User: An aspartate on a helix sits in the middle of this site, on a putative Se/S carrier protein-like domain-containing protein from Peptococcaceae. The binder is a nanobody.

Target: MVEQEFYVISFESTHYAIMTEKKLKEKFPVDMVPTPRCITASCGLSLKIHADLIQDVIRELKAANLDVKMFNLYVIKRTPQGDEARKIDWQ

Starting design: DVQLVESGGGLVQAGGSLRVSCAASGRTDSISAMGWFRQAPGKEREFVAAIYWSIGYTYYADSVKGRFTISRDSAKNTVYLQMNSLKPEDTAVYYCAARLRLRSTSEITDPDSYYWGQGTQVTVSS

Backbone model:
């Protein structure tokens, strides 16, 4: 089975999720999704980011000077046993 | 690493059309995006258009929207830029650029530069 990786941005509040989605949708096809079960987060909404886009998305987030305490970045790896999440230090 | 070879530049009258191509070789199985930048004399290099390789999503600078079309041939690892309704201000060296997919998530904290071609001159005469 070929494993796929994708990225999610989780948020500490719905306000930051909506604000960040609005900012990123100006340039990128991002999707708001329920936060994956393999992630513990305060907000149940996350942004799903395709692996092709992640480097440019991170560049945009850094340029926007968003409060780094309000979101976390994860890579999700799909395996035959289920999804695995790993938190990424993006700073 | 990836090597990029542009072709198709030249001289064209204002209002005309031109198509430039860029072929990638080397580590092409990991390409995440390809695109075009341009640099006019005395100006900074500026973004023109990009295509995200596996999903086919395209993105354009405002100055070229509606006039330029980026496309790809995935089998040939080649990106094209069709330039219509050309204006003298489109005169520049056009550079192909490519970015590879990250091998590990640690690379996210150190943003990668694009790999660059040598450039192809496009000159639009009035």

How do they meet?

Expert: The binder's CDR2 and CDR3 flank that aspartate, target D52, and CDR3 continues onto the neighbouring strands. Numbering is sequential along each chain, with no antibody scheme. All structures and outcomes here are computed, so they are plausible but untested. Each round makes substitutions in the binder and compares the result with the template, the best design so far.

User: What do S32R and D112S do?

Expert: They are expected to hurt. S32 lies against target D52 and D112 grazes target Q55 and R59, but the variant cannot be placed reliably. Arginine may be too bulky here.

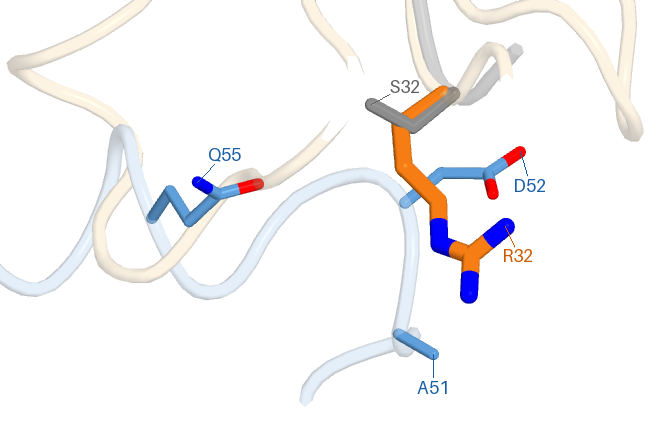
S32R, overlaid on the earlier pose, near target A51, D52 and Q55, with the old side chain gray, the new orange and the target blue. In every panel, a dashed line is a polar contact in that particular model; the text follows the consensus of the predictions, so the two can differ.

User: And S54R, Y59L and D112I?

Expert: Computed binding goes up sharply, making this the template. In CDR2, R54 trades serine's hydrogen bonds to target D52 for a salt bridge and touches target H50, while R101 loses its own bridge to D52. L59 keeps the contact with target K27. In CDR3, I112 settles against target Q55 and R59. Any of these changes could contribute.

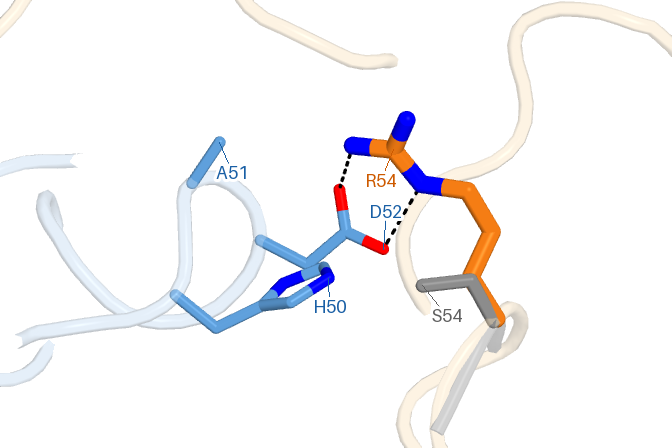
S54R beside target H50, A51 and D52.

User: What about S32R, T109I and I112L?

Expert: The modelled interface deteriorates badly, leaving no dependable pose. T109 had rested on target W90, and I112 on target Q55 and R59. S32R recurs, which makes it a suspect.

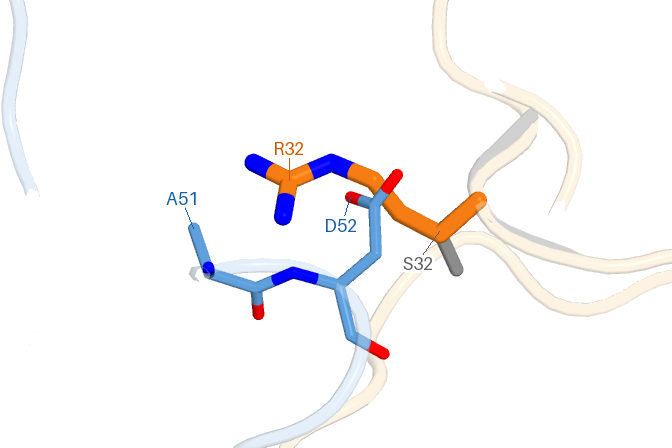
S32R, overlaid on the earlier pose, near target A51 and D52.

User: S32H, Y52H and I112W?

Expert: These are predicted to be strongly deleterious, and the pose becomes uncertain. Binder Y52 lies against target L53 and hydrogen-bonds to target D56, which the shorter histidine may not reach.

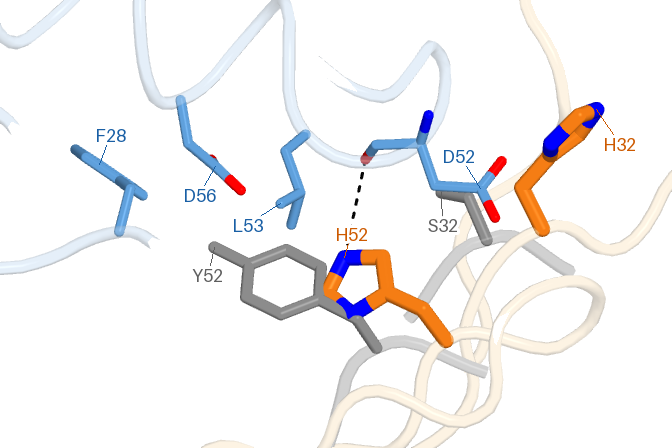
Y52H and S32H near target F28, D52, L53 and D56.

User: How about Y52K with T109I?

Expert: Computed binding drops steeply, with no trustworthy placement. Lysine could pair with target D56, but offers no ring to cover target L53. The change beside target W90 may also matter.

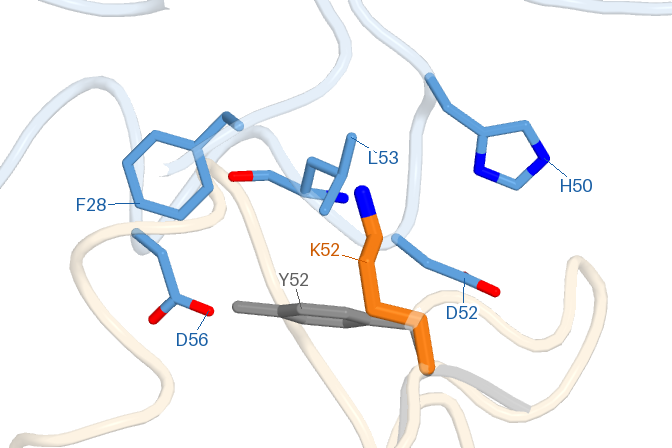
Y52K, overlaid on the earlier pose, near target F28, L53 and D56.

User: S32A and R54Y?

Expert: The pair is expected to hurt badly, and the binding mode is unresolved. Both positions border target D52, and tyrosine removes the positive charge that paired with it.

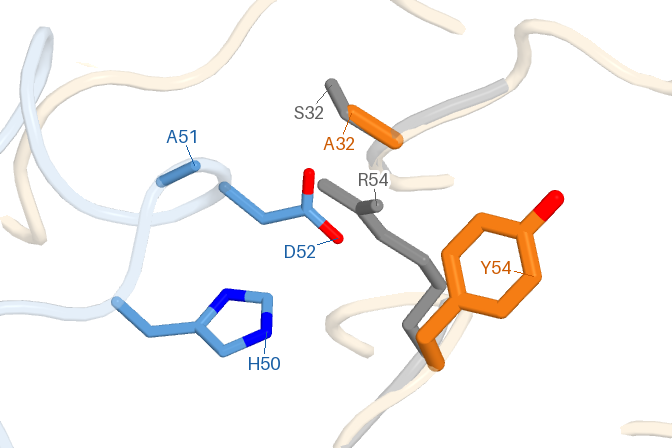
R54Y and S32A, overlaid on the earlier pose, near target H50, A51 and D52.

User: What happens with S32D and R99E?

Expert: The modelled interface deteriorates severely, and no clear pose emerges. R99 had bridged to target D56 and hydrogen-bonded to the backbone of target D52. Two new acids facing these aspartates probably repel them.

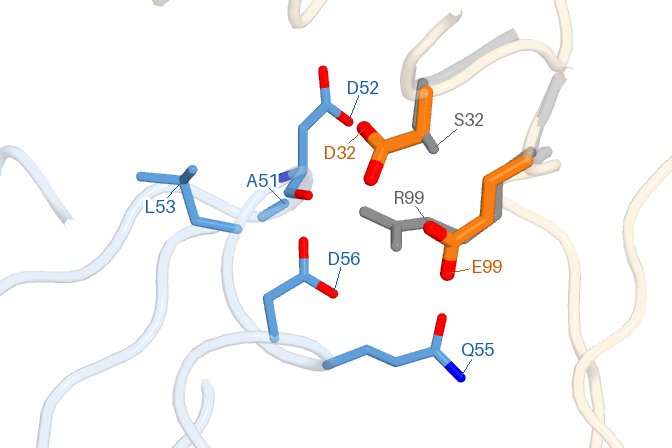
R99E and S32D, overlaid on the earlier pose, near target D52 and D56.

User: And S32H, Y52K and T109R?

Expert: Computed binding falls a long way. The variant has no reliable placement, so the fate of the contacts with target D52, D56 and W90 is unknown. Simply adding positive charge seems insufficient.

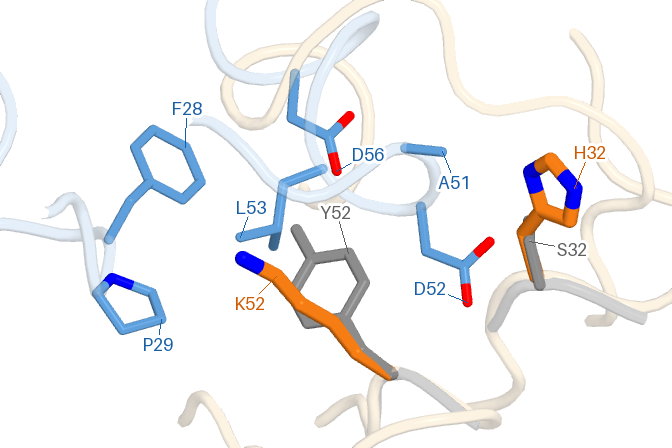
Y52K and S32H, overlaid on the earlier pose, near target D52, L53 and D56.

User: Y52S with R101E?

Expert: This is predicted to be highly deleterious, leaving the pose in doubt. Serine removes the ring from target L53, and glutamate brings a like charge to where R101 brushed target D52.

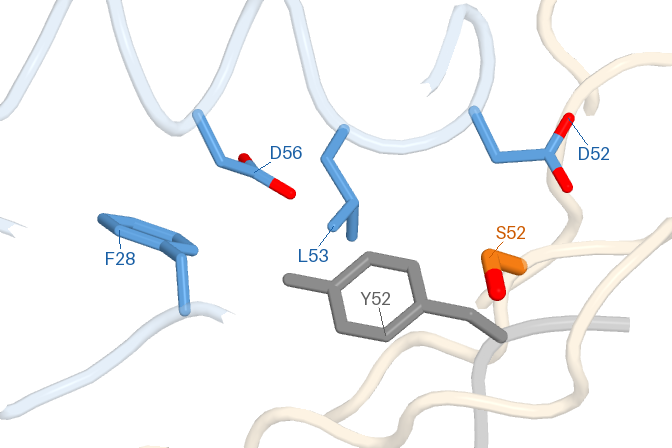
Y52S near target F28, D52, L53 and D56.

User: What of I55R, L102H and I108V?

Expert: They are expected to hurt greatly, and no convincing pose remains. Binder I55 covered target H50 and L53, L102 met target Q55, and I108 nestled among target Y7, I54, I58 and I88. Smaller or more polar replacements plausibly weaken this packing.

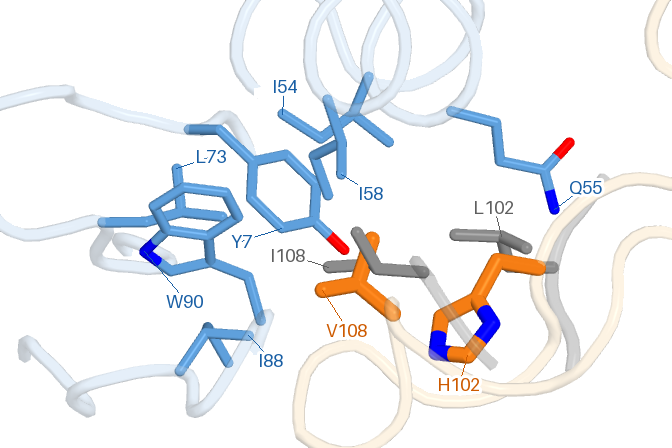
I108V and L102H near target Y7, I54, Q55, I58 and I88.

User: S32N and L102Y?

Expert: The modelled interface improves, and both enter the template. N32, in CDR1, hydrogen-bonds to the backbone of target D52, as R99 stops doing so. Y102 keeps leucine's contact with target Q55, extends to target I54 and hydrogen-bonds to target Y7. Both substitutions add polar contacts, so the credit cannot be divided.

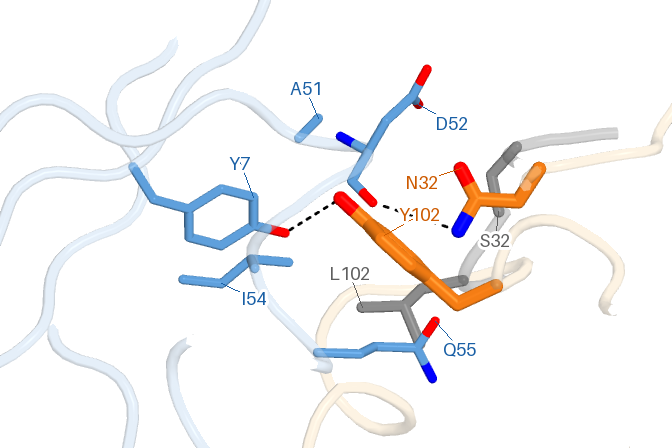
L102Y and S32N beside target Y7, D52, I54 and Q55.

User: How do R54S, T105A and I112P fare?

Expert: Computed binding goes down. S54 gives up the salt bridge to target D52. A105 still touches target Y7 and V75, but lacks threonine's hydrogen bond to target R86. P112 rests against target R59, apparently without compensating.

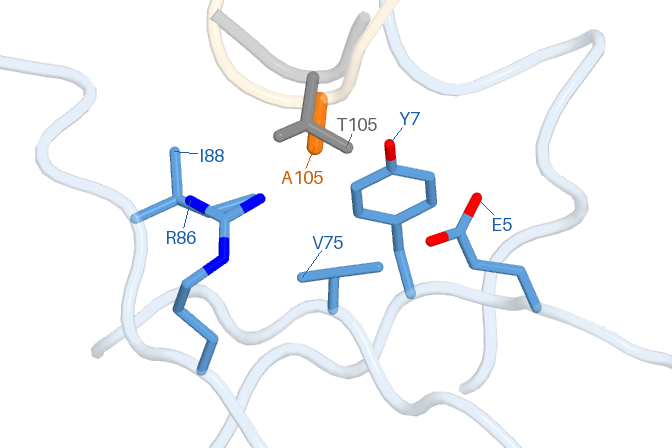
T105A near target Y7, V75 and R86.

User: R54Q, L59N and R99T?

Expert: The set is predicted to be deleterious. The salt bridges to target D52 and D56 both disappear, and N59 only skims target K27. Neutral polar side chains seem poor substitutes for these arginines.

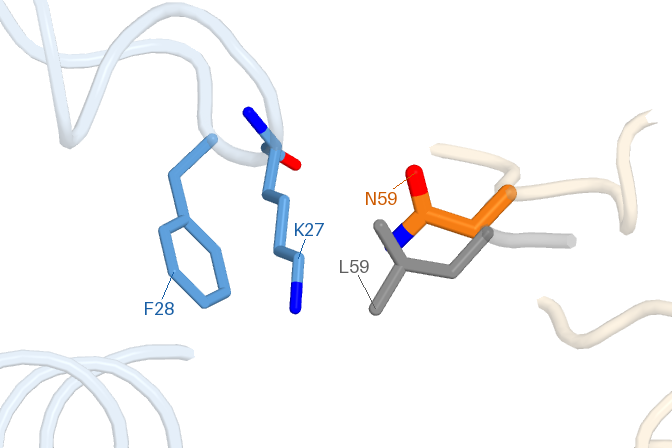
L59N near target K27 and F28.

User: And Y57R with I108L?

Expert: Computed binding goes down markedly. R57 still touches target P29, but loses tyrosine's hold on target F28 and its hydrogen bond to the backbone of target K27. L108 retains target Y7 and I58 but loses I54 and I88, suggesting that shape matters in this hollow.

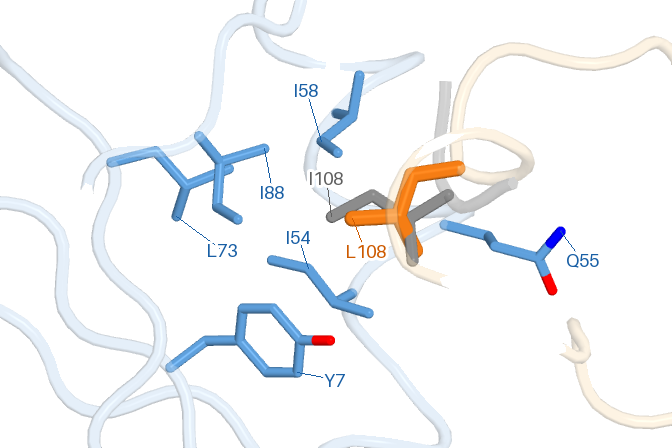
I108L among target Y7, I54, I58 and I88.

User: Y52H, Y57L and R99L?

Expert: The modelled interface deteriorates drastically, with no credible pose. The substitutions replace the side chains that bond to target D56 and the backbone of target K27, and leucine can form neither bond.

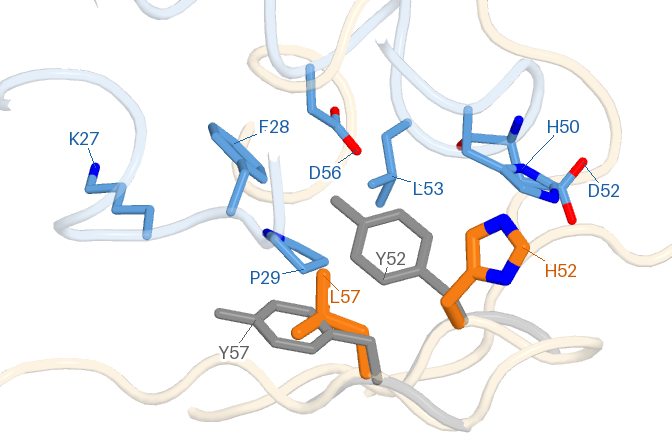
Y52H and Y57L, overlaid on the earlier pose, near target K27, P29, L53 and D56.

User: What about Y57H, R101M and T105A?

Expert: They are expected to help, and the template takes all three. H57 preserves the bond to the backbone of target K27 and the contact with target P29. M101 lies against target A51 and D52, where arginine hardly engaged, and Y102 also gains contact with A51. A105 again forgoes the bond to target R86, which therefore looks dispensable.

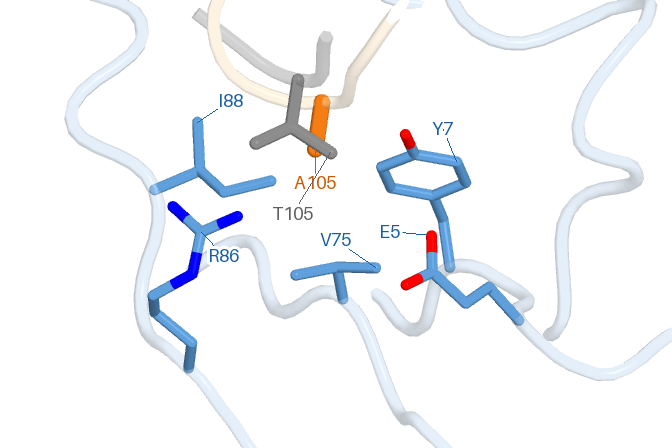
T105A beside target Y7, V75 and R86.

User: R54K and I55L?

Expert: The pair is predicted to be neutral, so the template stays. L55 touches target H50, D52 and L53 just as isoleucine does. K54 loses the salt bridge to target D52, though its charge may still attract from a distance.

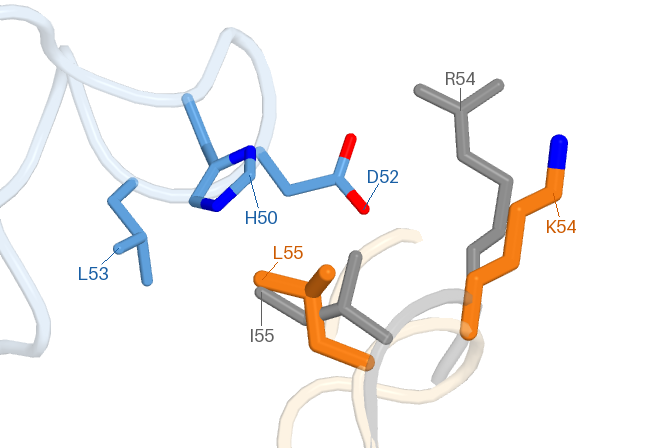
I55L and R54K near target H50, D52 and L53.

User: Y52F, Y102Q and A105Y?

Expert: Computed binding declines. F52 keeps a ring against target L53 but cannot hydrogen-bond to target D56. Q102 loses tyrosine's contacts with target Y7, A51 and I54. Y105 reaches target R86 and I88, seemingly too little in return.

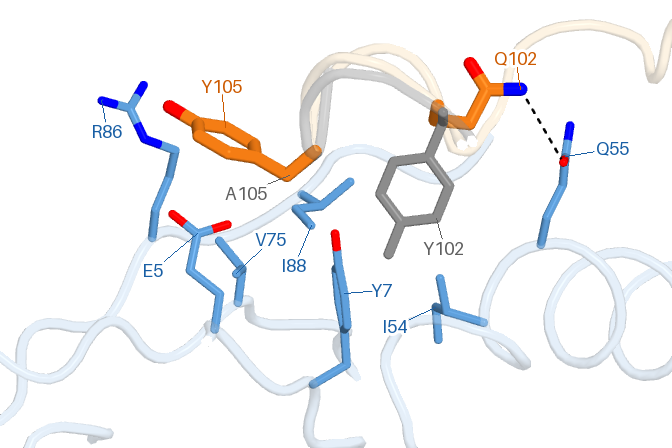
A105Y and Y102Q near target Y7, I54, Q55, R86 and I88.

User: Which design comes out best?

Expert: The one carrying S32N, S54R, Y57H, Y59L, R101M, L102Y, T105A and D112I. Its computed binding is far above the start's, and its interface is confidently predicted.

Final design: DVQLVESGGGLVQAGGSLRVSCAASGRTDSINAMGWFRQAPGKEREFVAAIYWRIGHTLYADSVKGRFTISRDSAKNTVYLQMNSLKPEDTAVYYCAARLMYRSASEITDPISYYWGQGTQVTVSS

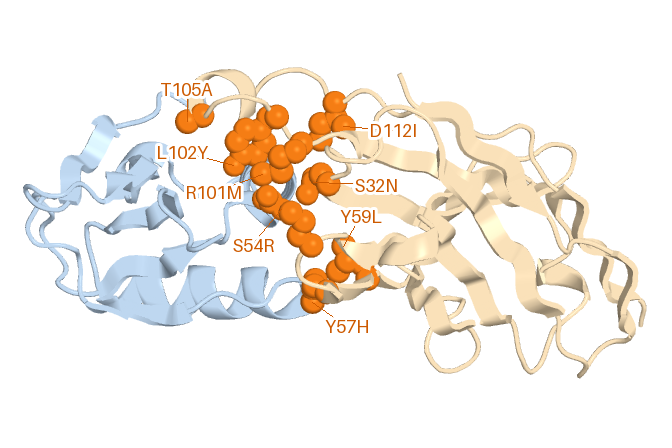
The final complex, with the target pale blue, the binder pale orange and the changed side chains as orange spheres.

User: So what does this target want?

Expert: Substitutions always came in groups, so each preference is an inference. Around target D52 and D56, the predictions favor a positive charge at binder position 54, arginine at 99, tyrosine at 52 and a modest neutral polar side chain, such as asparagine, at 32.

Toward the target's strands, they favor tyrosine at binder position 102 and isoleucine at 108, with alanine sufficient at 105 and threonine kept at 109 against target W90. Nonpolar side chains suit binder positions 55, 59, 101 and 112, and 57 suits a ring that can bond to the backbone of target K27.

They disfavor acids facing the target's aspartates, bulk at binder position 32, loss of the ring at 52 or 102, and even conservative swaps at 108.